# Refining a minibinder against a class I SAM-dependent methyltransferase

The starting design was a 70-residue minibinder whose three-stranded sheet lay across a largely helical patch of its target, a class I SAM-dependent methyltransferase from Cellulomonadaceae.

Target sequence: MKSHRSSSTNAQQRATGTSSQNTTTDQLLRYYATEMQERADRPLGAERTARVTAFTADLADHDTVLEIGCGGGRDGRILATGRGRYLGVDLSPEGVAICRDLGLDAQVASATDLPFRDRSIDAVWSMSTLMHLTDDQFTTALAEIARVLRDGGVAAIGVWGHEPALASTDEHGRFFNRRTDADLRRALAHVGSVEEFETWYHDGTGHHYQWARVRRG

Starting binder sequence: MSEDDIYPARAEFEVAGKKYVVIVVLQGRSVYVATPIPREELSKPEGKRAVEEAARLAEKLIEELRRRAQ

Predicted complex (target, then binder):
């Protein structure tokens, strides 16, 4: 049984935790918009697409959003529909070139050394990127995210995780440092208050996707 | 084309002098819609009108995006 069936996540948006959060003025309810087609084999990206759409809709008119790990521009195209500025970074020059061909303002940079000033970013979006970092690199990247975010800025971070923690290299030589929910939540607390923490795509073996919304102090 | 293609669109509207946004994303056959409306507004007449207008605009954007995806 899939614990994150699209019916619960395909409602696109829900009321944010207005009663449980530190901020009372940005209480948001999203409205279910009707036409989600049900499929027996929903794409693995459905939850991610719903979340980036909602995240983008929450951006204020002048917000600068930074995407860390912008890849081929998939989420960036949605993020860039916001009225403010989009900035993307990726280690891959090829990915950056694709993003720029799509009209996205992207550059080659490491998450551990972000080329932005302190408190210059209103929102951070990073999916399926930071799990590739060693523990030291991850600590440094989170410190960079906290550094560039303005006070009250938010970060949405998604990574593959595992219970128990599992560091491995896949068949293509890609390193994965899959952290437990508890370890990830603890690390994210260094960026700010963890307002939401959800898990998706459980396969029954301990492997699952971890998604968190973190507000800098 | 493929179900990996993403077609986003944005519309803005006003109700009672207040500005709202609708973001629609078409991905293959799936549609994603987001309209942030504060929870305390949803029980008020203006908030209910905003929900109705958001839904109308979302349907219009979906039709436009489907034409572009063909």
């Amino acid at each position: 049984m899939k614990s994150h069936r699209s019916s619960s996540t395909n409602a696109q948006q829900r009321a944010t935790g207005t009663s449980s959060q530190n901020t009372t003025t940005d209480q948001l309810l999203r409205y279910y918009a009707t036409e989600m087609q049900e499929r027996a084999d929903r794409p693995l990206g459905a939850e991610r697409t719903a979340r980036v759409t909602a995240f983008t809709a929450d951006l204020a008119d002048h917000d600068t959003v930074l995407e860390i790990g912008c890849g081929g521009g998939r989420d960036g195209r949605i993020l860039a529909t916001g009225r403010g500025r989009y900035l993307g970074v990726d280690l891959s020059p090829e990915g950056v070139a694709i993003c720029r061909d799509l009209g996205l303002d992207a550059q080659v940079a490491s998450a551990t050394d972000l080329p932005f000033r302190d408190r210059s970013i209103d929102a951070v979006w990073s999916m399926s990127t930071l799990m590739h970092l060693t523990d030291d690199q991850f600590t440094t990247a989170l410190a960079e995210i906290a550094r560039v975010l303005r006070d009250g800025g938010v970060a949405a971070i998604g990574v593959w995780g595992h219970e128990p923690a599992l560091a491995s290299t896949d068949e293509h030589g890609r390193f994965f440092n899959r952290r437990t929910d508890a370890d990830l939540r603890r690390a994210l607390a260094h960026v700010g208050s963890v307002e939401e923490f959800e898990t998706w795509y459980h396969d029954g073996t301990g492997h699952h996707y971890q998604w968190a919304r973190v507000r800098r102090g | 084309m493929s179900e990996d293609d993403i077609y986003p669109a944005r519309a803005e509207f006003e109700v009672a002098g207040k500005k709202y946004v609708v973001i629609v994303v078409l991905q293959g056959r799936s549609v994603y819609v987001a309209t942030p409306i504060p929870r305390e507004e949803l029980s008020k007449p203006e908030g209910k009108r905003a929900v109705e207008e958001a839904a109308r605009l979302a349907e219009k954007l979906i039709e436009e995006l489907r034409r572009r995806a063909q």

On the binder's first strand, I6 and P8 rested against target I78 and its neighbors. I23, V25, Y32 and A34, on the other two strands, gathered around target T53. At the charged edge, binder E12 paired with target R83, and binder K19 with target D61. Below, residues belong to the binder unless assigned to the target.

All structures and effects were computational predictions, and none was confirmed by experiment.

## Design 1

Four substitutions were combined: D to R at position 5, E to D at 12, V to I at 25 and L to Y at 42. On the target, D5 had grazed R77, E12 had paired with R83, V25 had lain against T53 and I78, and L42 against Y31. Predicted affinity fell sharply, and no reliable pose emerged. A shortened salt-bridge partner or crowding at position 25 may have contributed.

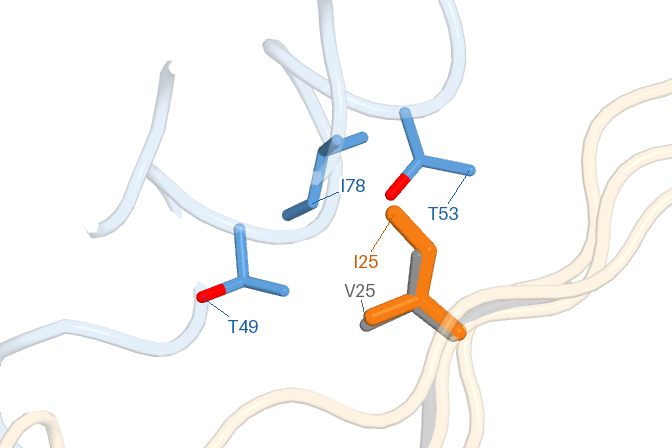
V to I at position 25, overlaid on the earlier pose, with the old side chain gray, the new one orange and target T49, T53 and I78 blue. These views use one predicted model apiece and draw its polar contacts as dashes; the text counts only contacts that most of the models share.

## Design 2

The starting design next received I to W at position 6, P to H at 8, S to Y at 30 and P to T at 36. I6 had contacted target R74, R77 and I78, P8 target I78 and T81, and P36 target L28 and A57; S30 had no regular partner. The result was a much poorer predicted binder that could not be placed with confidence. Bulky rings may have fitted badly around target I78, although no substitution was isolated.

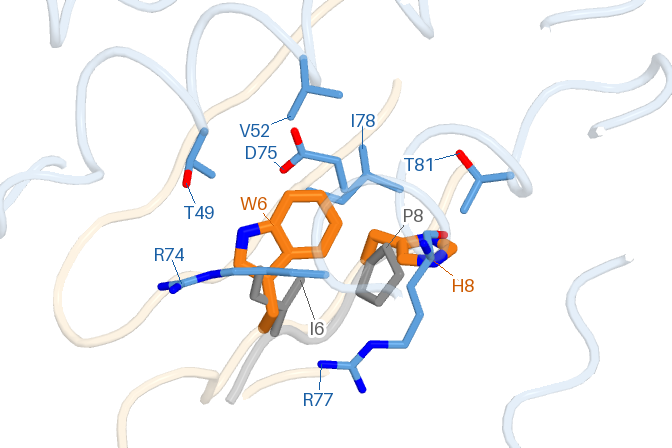
I to W at position 6 and P to H at 8, overlaid on the earlier pose near target R74, R77, I78 and T81.

## Design 3

V to P at position 25 replaced a second-strand residue nestled against target T53 and I78. The substitution was predicted to be strongly deleterious, and the binding mode became uncertain. Proline lacks a backbone amide hydrogen and restricts the chain's geometry, so it probably distorted the strand.

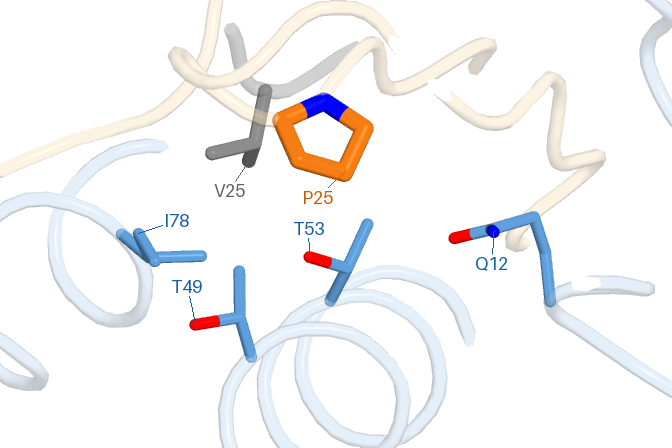
V to P at position 25, overlaid on the earlier pose near target T49, T53 and I78.

## Design 4

R to E at position 39 reversed the charge of a loop residue that had only brushed target Q27 and L28. Predicted affinity rose, making this the best design so far. The binder shifted, but E39 found no lasting partner, so its contacts did not explain the gain.

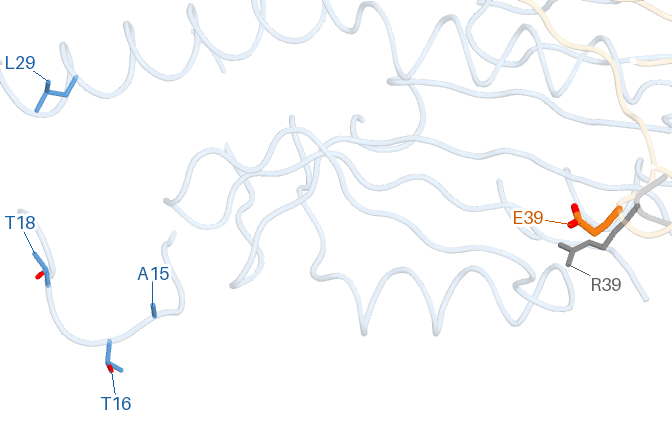
R to E at position 39, with target A15, T16, T18 and L29.

## Design 5

With E39 carried forward, P to D at position 36 altered a loop residue resting on target A57. Predicted affinity increased, and this became the best design so far. In a shifted pose, D36 formed a salt bridge with target R83, while R10 gained hydrogen bonds to the backbone of target T81 and G82. These apparently outweighed the loss of the salt bridges from E12 to target R83 and from K19 to target D61.

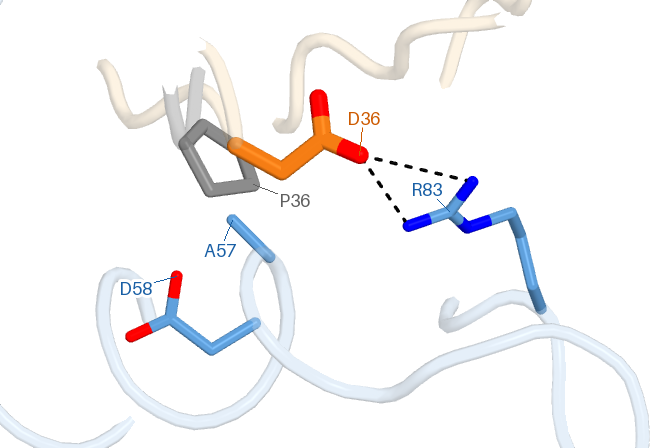
P to D at position 36, with the old binder overlaid on the new pose near target A57, D58 and R83.

## Design 6

E to V at position 52 changed a helix residue with no persistent target contact. The substitution was predicted to be neutral and was not kept. Although the pose moved, valine also stayed out of the interface, which probably explained the indifference.

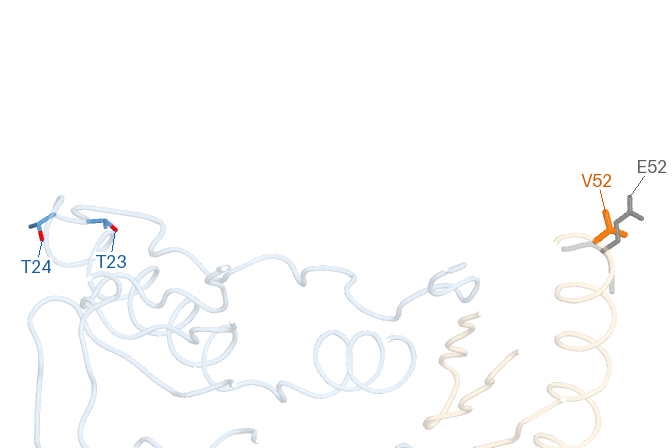
E to V at position 52, with target T23 and T24.

## Design 7

This design joined V to I at position 21, R to K at 29, E to F at 52 and E to I at 53. Only V21 had engaged the target, at A57 and R83. Predicted affinity was lower than in design 5. I21 kept the same partners, and E12 regained its salt bridge to target R83, but R10 and E12 lost packing against that target loop. Looser packing or the newly hydrophobic helix residues could have been responsible.

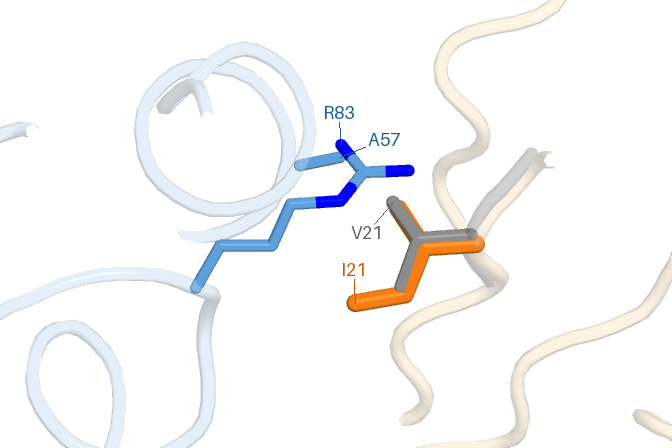
V to I at position 21, with target A57 and R83.

## Design 8

The substitutions were I to M at position 6, R to K at 29, Y to F at 32 and E to D at 39. I6 had contacted target R74, R77 and I78, and Y32 had covered target T49, A50 and T53; the others lacked stable partners. Predicted affinity decreased greatly, leaving no dependable pose. Though chemically conservative, the changes removed isoleucine's branched shape and tyrosine's hydroxyl, either of which might have mattered.

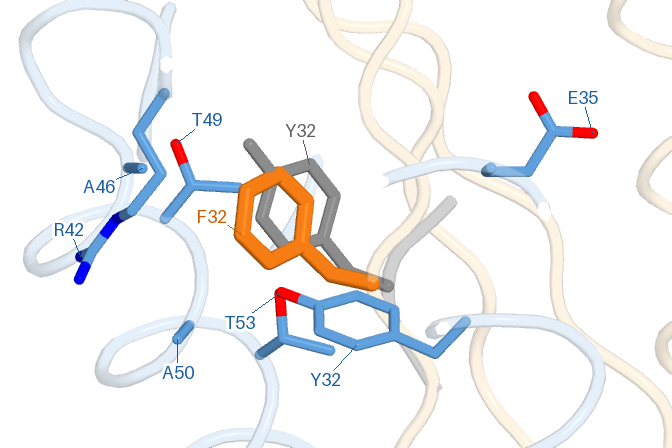
Y to F at position 32, with nearby target residues including A46, T49, A50 and T53.

## Design 9

E to Q at position 39 removed the charge from a residue outside the stable interface. Predicted affinity was essentially unchanged, and design 5 remained the best design so far. The pose shifted, with Q39 just skimming target Q12 and Q13. The gain in design 4 may therefore have owed more to losing arginine than to adding negative charge.

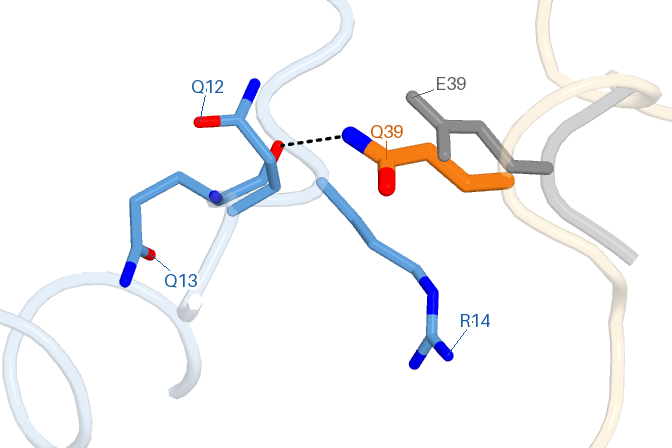
E to Q at position 39, with target Q12, Q13 and R14.

## Design 10

E to D at position 3 accompanied V to A at 21, Y to K at 32 and T to I at 35. V21 had packed against target A57 and R83, and Y32 against target T49, A50 and T53. E3 had lightly touched target P43, and T35 target A57 and D58. Predicted affinity was far lower, and the binder's placement was unresolved. Loss of nonpolar surface at positions 21 and 32 was a plausible cause.

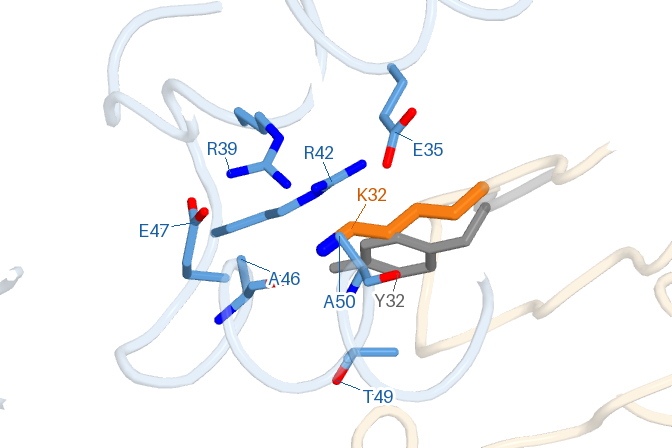
Y to K at position 32, overlaid on the earlier pose near target A46, T49 and A50.

## Design 11

P to N at position 8 exchanged the ring that sat against target I78 and T81 for a polar amide. Predicted affinity fell steeply, and no trustworthy pose remained. Asparagine probably supplied neither the compact nonpolar surface nor the backbone restraint of proline.

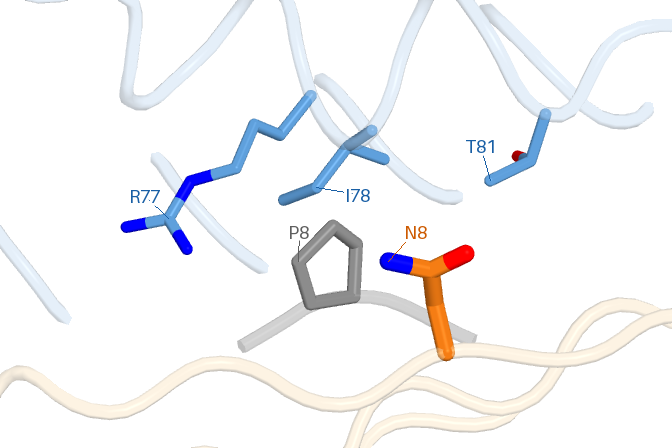
P to N at position 8, with target R77, I78 and T81.

## Design 12

K to Y at position 19 replaced a lysine in marginal contact with target R83. This design was a poorer predicted binder than design 5. Tyrosine made the same faint contact, while the binder moved and R10 and E12 lost packing against the target loop carrying R83. The ring seemingly offered nothing in compensation.

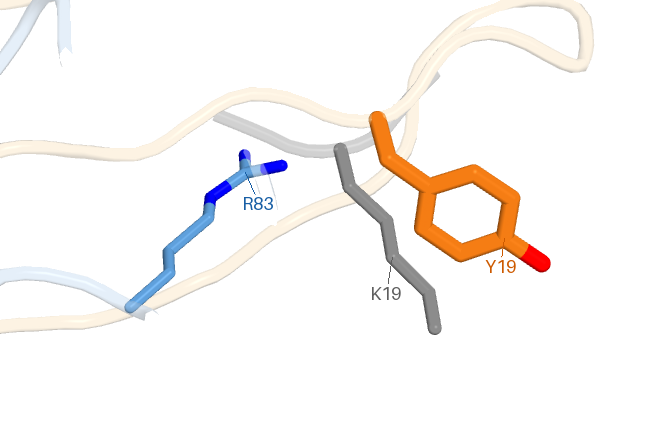
K to Y at position 19, with target R83.

## Design 13

This design combined P to E at position 8, D to P at 36, I to L at 37 and V to E at 51. P8 had rested on target I78 and T81, and D36 had paired with target R83; I37 and V51 had no consistent partners. The set was predicted to be highly deleterious and gave no convincing pose. Designs 5 and 11 suggested the losses of D36 and P8 as likely causes.

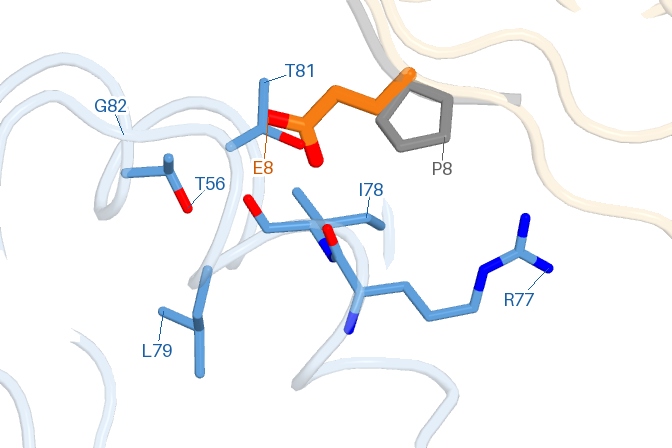
P to E at position 8, overlaid on the earlier pose near target R77, I78 and T81.

## Design 14

K to I at position 19 came with V to L at 25, V to I at 51 and E to M at 59. K19 had grazed target R83, V25 had lain against target T53 and I78, and neither helix residue had held a target contact. Predicted affinity decreased sharply, with the pose left uncertain. Leucine may have fitted valine's site poorly, though the other substitutions could have contributed.

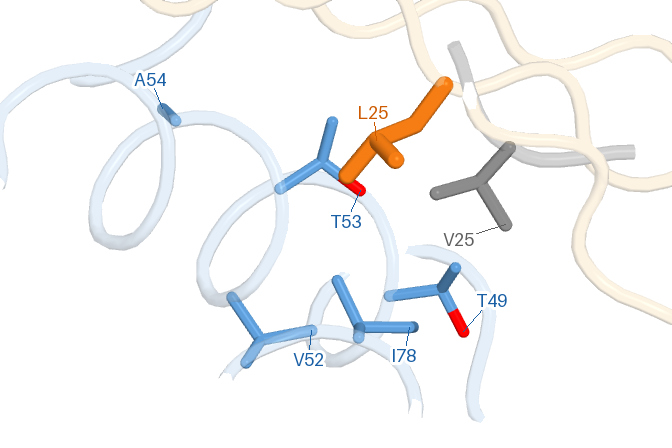
V to L at position 25, overlaid on the earlier pose near target T49, T53 and I78.

## Design 15

D to E at position 36 added one methylene group to the acid paired with target R83. Predicted affinity was much lower. In the shifted complex, E36 lacked that salt bridge and lay against target D58. The extra length appeared to have traded attraction for repulsion between like charges.

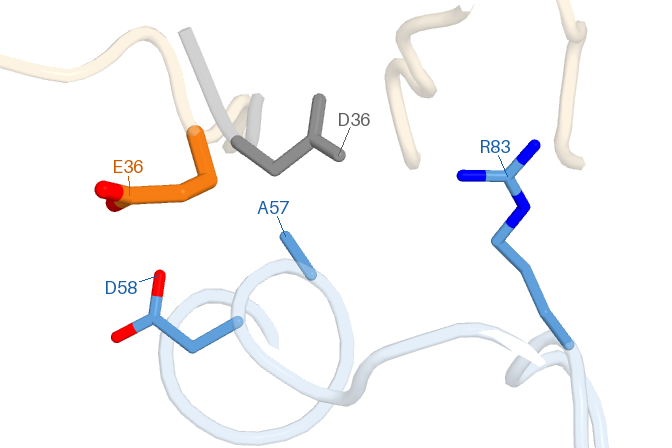
D to E at position 36, with target A57, D58 and R83.

## Design 16

Design 5 received K to R at position 19, V to I at 21, E to L at 39 and L to N at 42. K19 had brushed target R83, V21 had contacted target A57 and R83, and the two loop residues had no regular partners. Predicted affinity rose, and all four substitutions were carried forward in the best design so far.

R19 formed a salt bridge with target D61, despite lying near the positive target R83. I21 kept valine's partners, while L39 and N42 remained unengaged. As the pose adjusted, I6 packed against target R77, I23 reached target T81 and E12 paired again with target R83, although R10 and E12 lost some packing. The new salt bridges plausibly helped, but no single substitution could be credited.

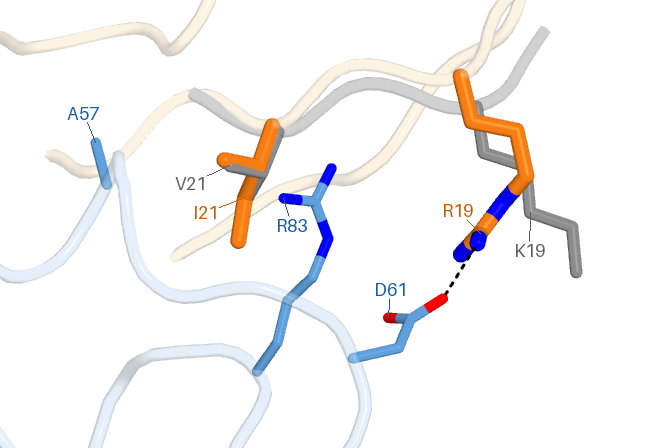
V to I at position 21 and K to R at 19, with target A57, D61 and R83.

## Design 17

The substitutions were R to V at position 10, R to Y at 19, Q to N at 27 and D to E at 36. R10 had hydrogen-bonded to the backbone of target T81 and G82, and Q27 to target T49; R19 and D36 had paired with target D61 and R83, respectively. Predicted affinity fell far below that of design 16, and no reliable pose was found. Several polar links were probably disrupted, and E36 alone had already been very costly.

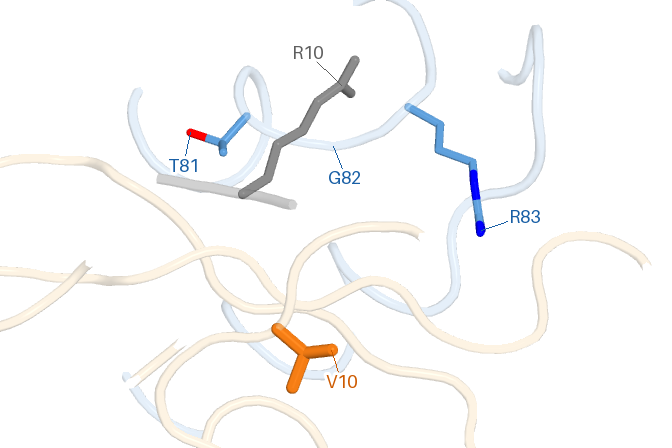
R to V at position 10, overlaid on the earlier pose near target T81, G82 and R83.

## Design 18

I to L at position 21 moved the branch point of a side chain touching target A57 and R83. Predicted affinity decreased. The binder shifted, L21 retained only target R83, and I6 lost its packing against target R77. Branching close to the backbone, shared by valine and isoleucine, seemed better suited to contact with target A57.

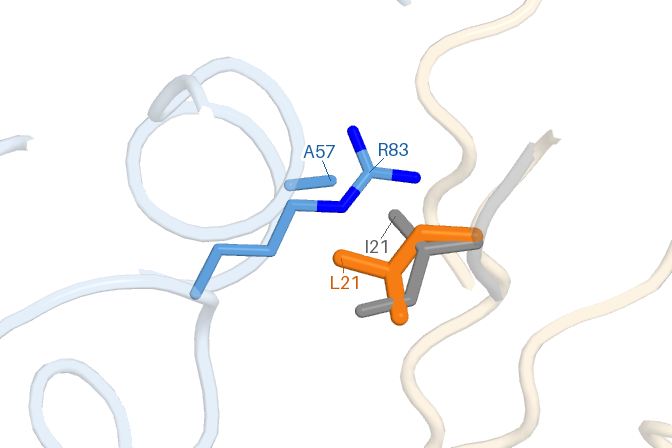
I to L at position 21, with the old binder overlaid on the new pose near target A57 and R83.

## What the predictions favored

Design 16 was the best overall, with a confidently modelled interface and far higher predicted affinity than the start. It differed from the start by R19, I21, D36, L39 and N42.

Final binder sequence: MSEDDIYPARAEFEVAGKRYIVIVVLQGRSVYVATDIPLEENSKPEGKRAVEEAARLAEKLIEELRRRAQ

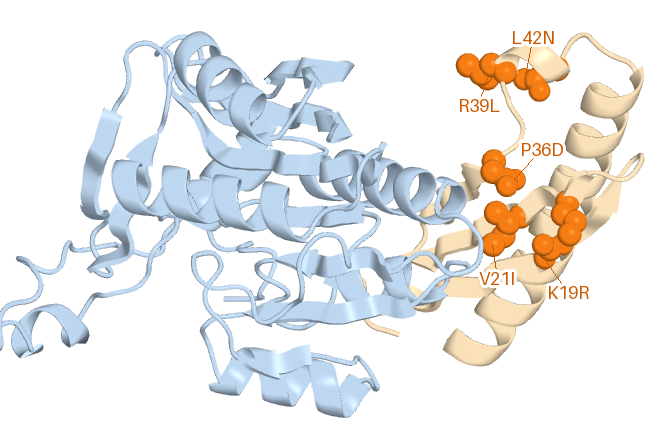
The final complex, with the target pale blue, the binder pale orange and side chains differing from the start shown as orange spheres.

The predictions favored a closely fitted, mostly nonpolar sheet face: I6 and P8 against target R77 and I78, I23, V25 and A34 around target T53, and Y32 over target A46, T49 and A50. Position 21 suited a beta-branched residue beside target A57. Polar links bordered this face, with a short acid at position 36 and E12 pairing with target R83, R19 with target D61, R10 with the backbone of target T81 and G82, and Q27 with target T49.

Single substitutions argued most strongly against asparagine at position 8, proline at 25 and glutamate at 36, and also against tyrosine at 19, leucine at 21, proline at 36 and arginine at 39. Replacing I6 or Y32, or enlarging V25, was disfavored only in combinations, so those warnings were less certain. At the interface, the predictions favored matching side-chain length and branching as well as charge.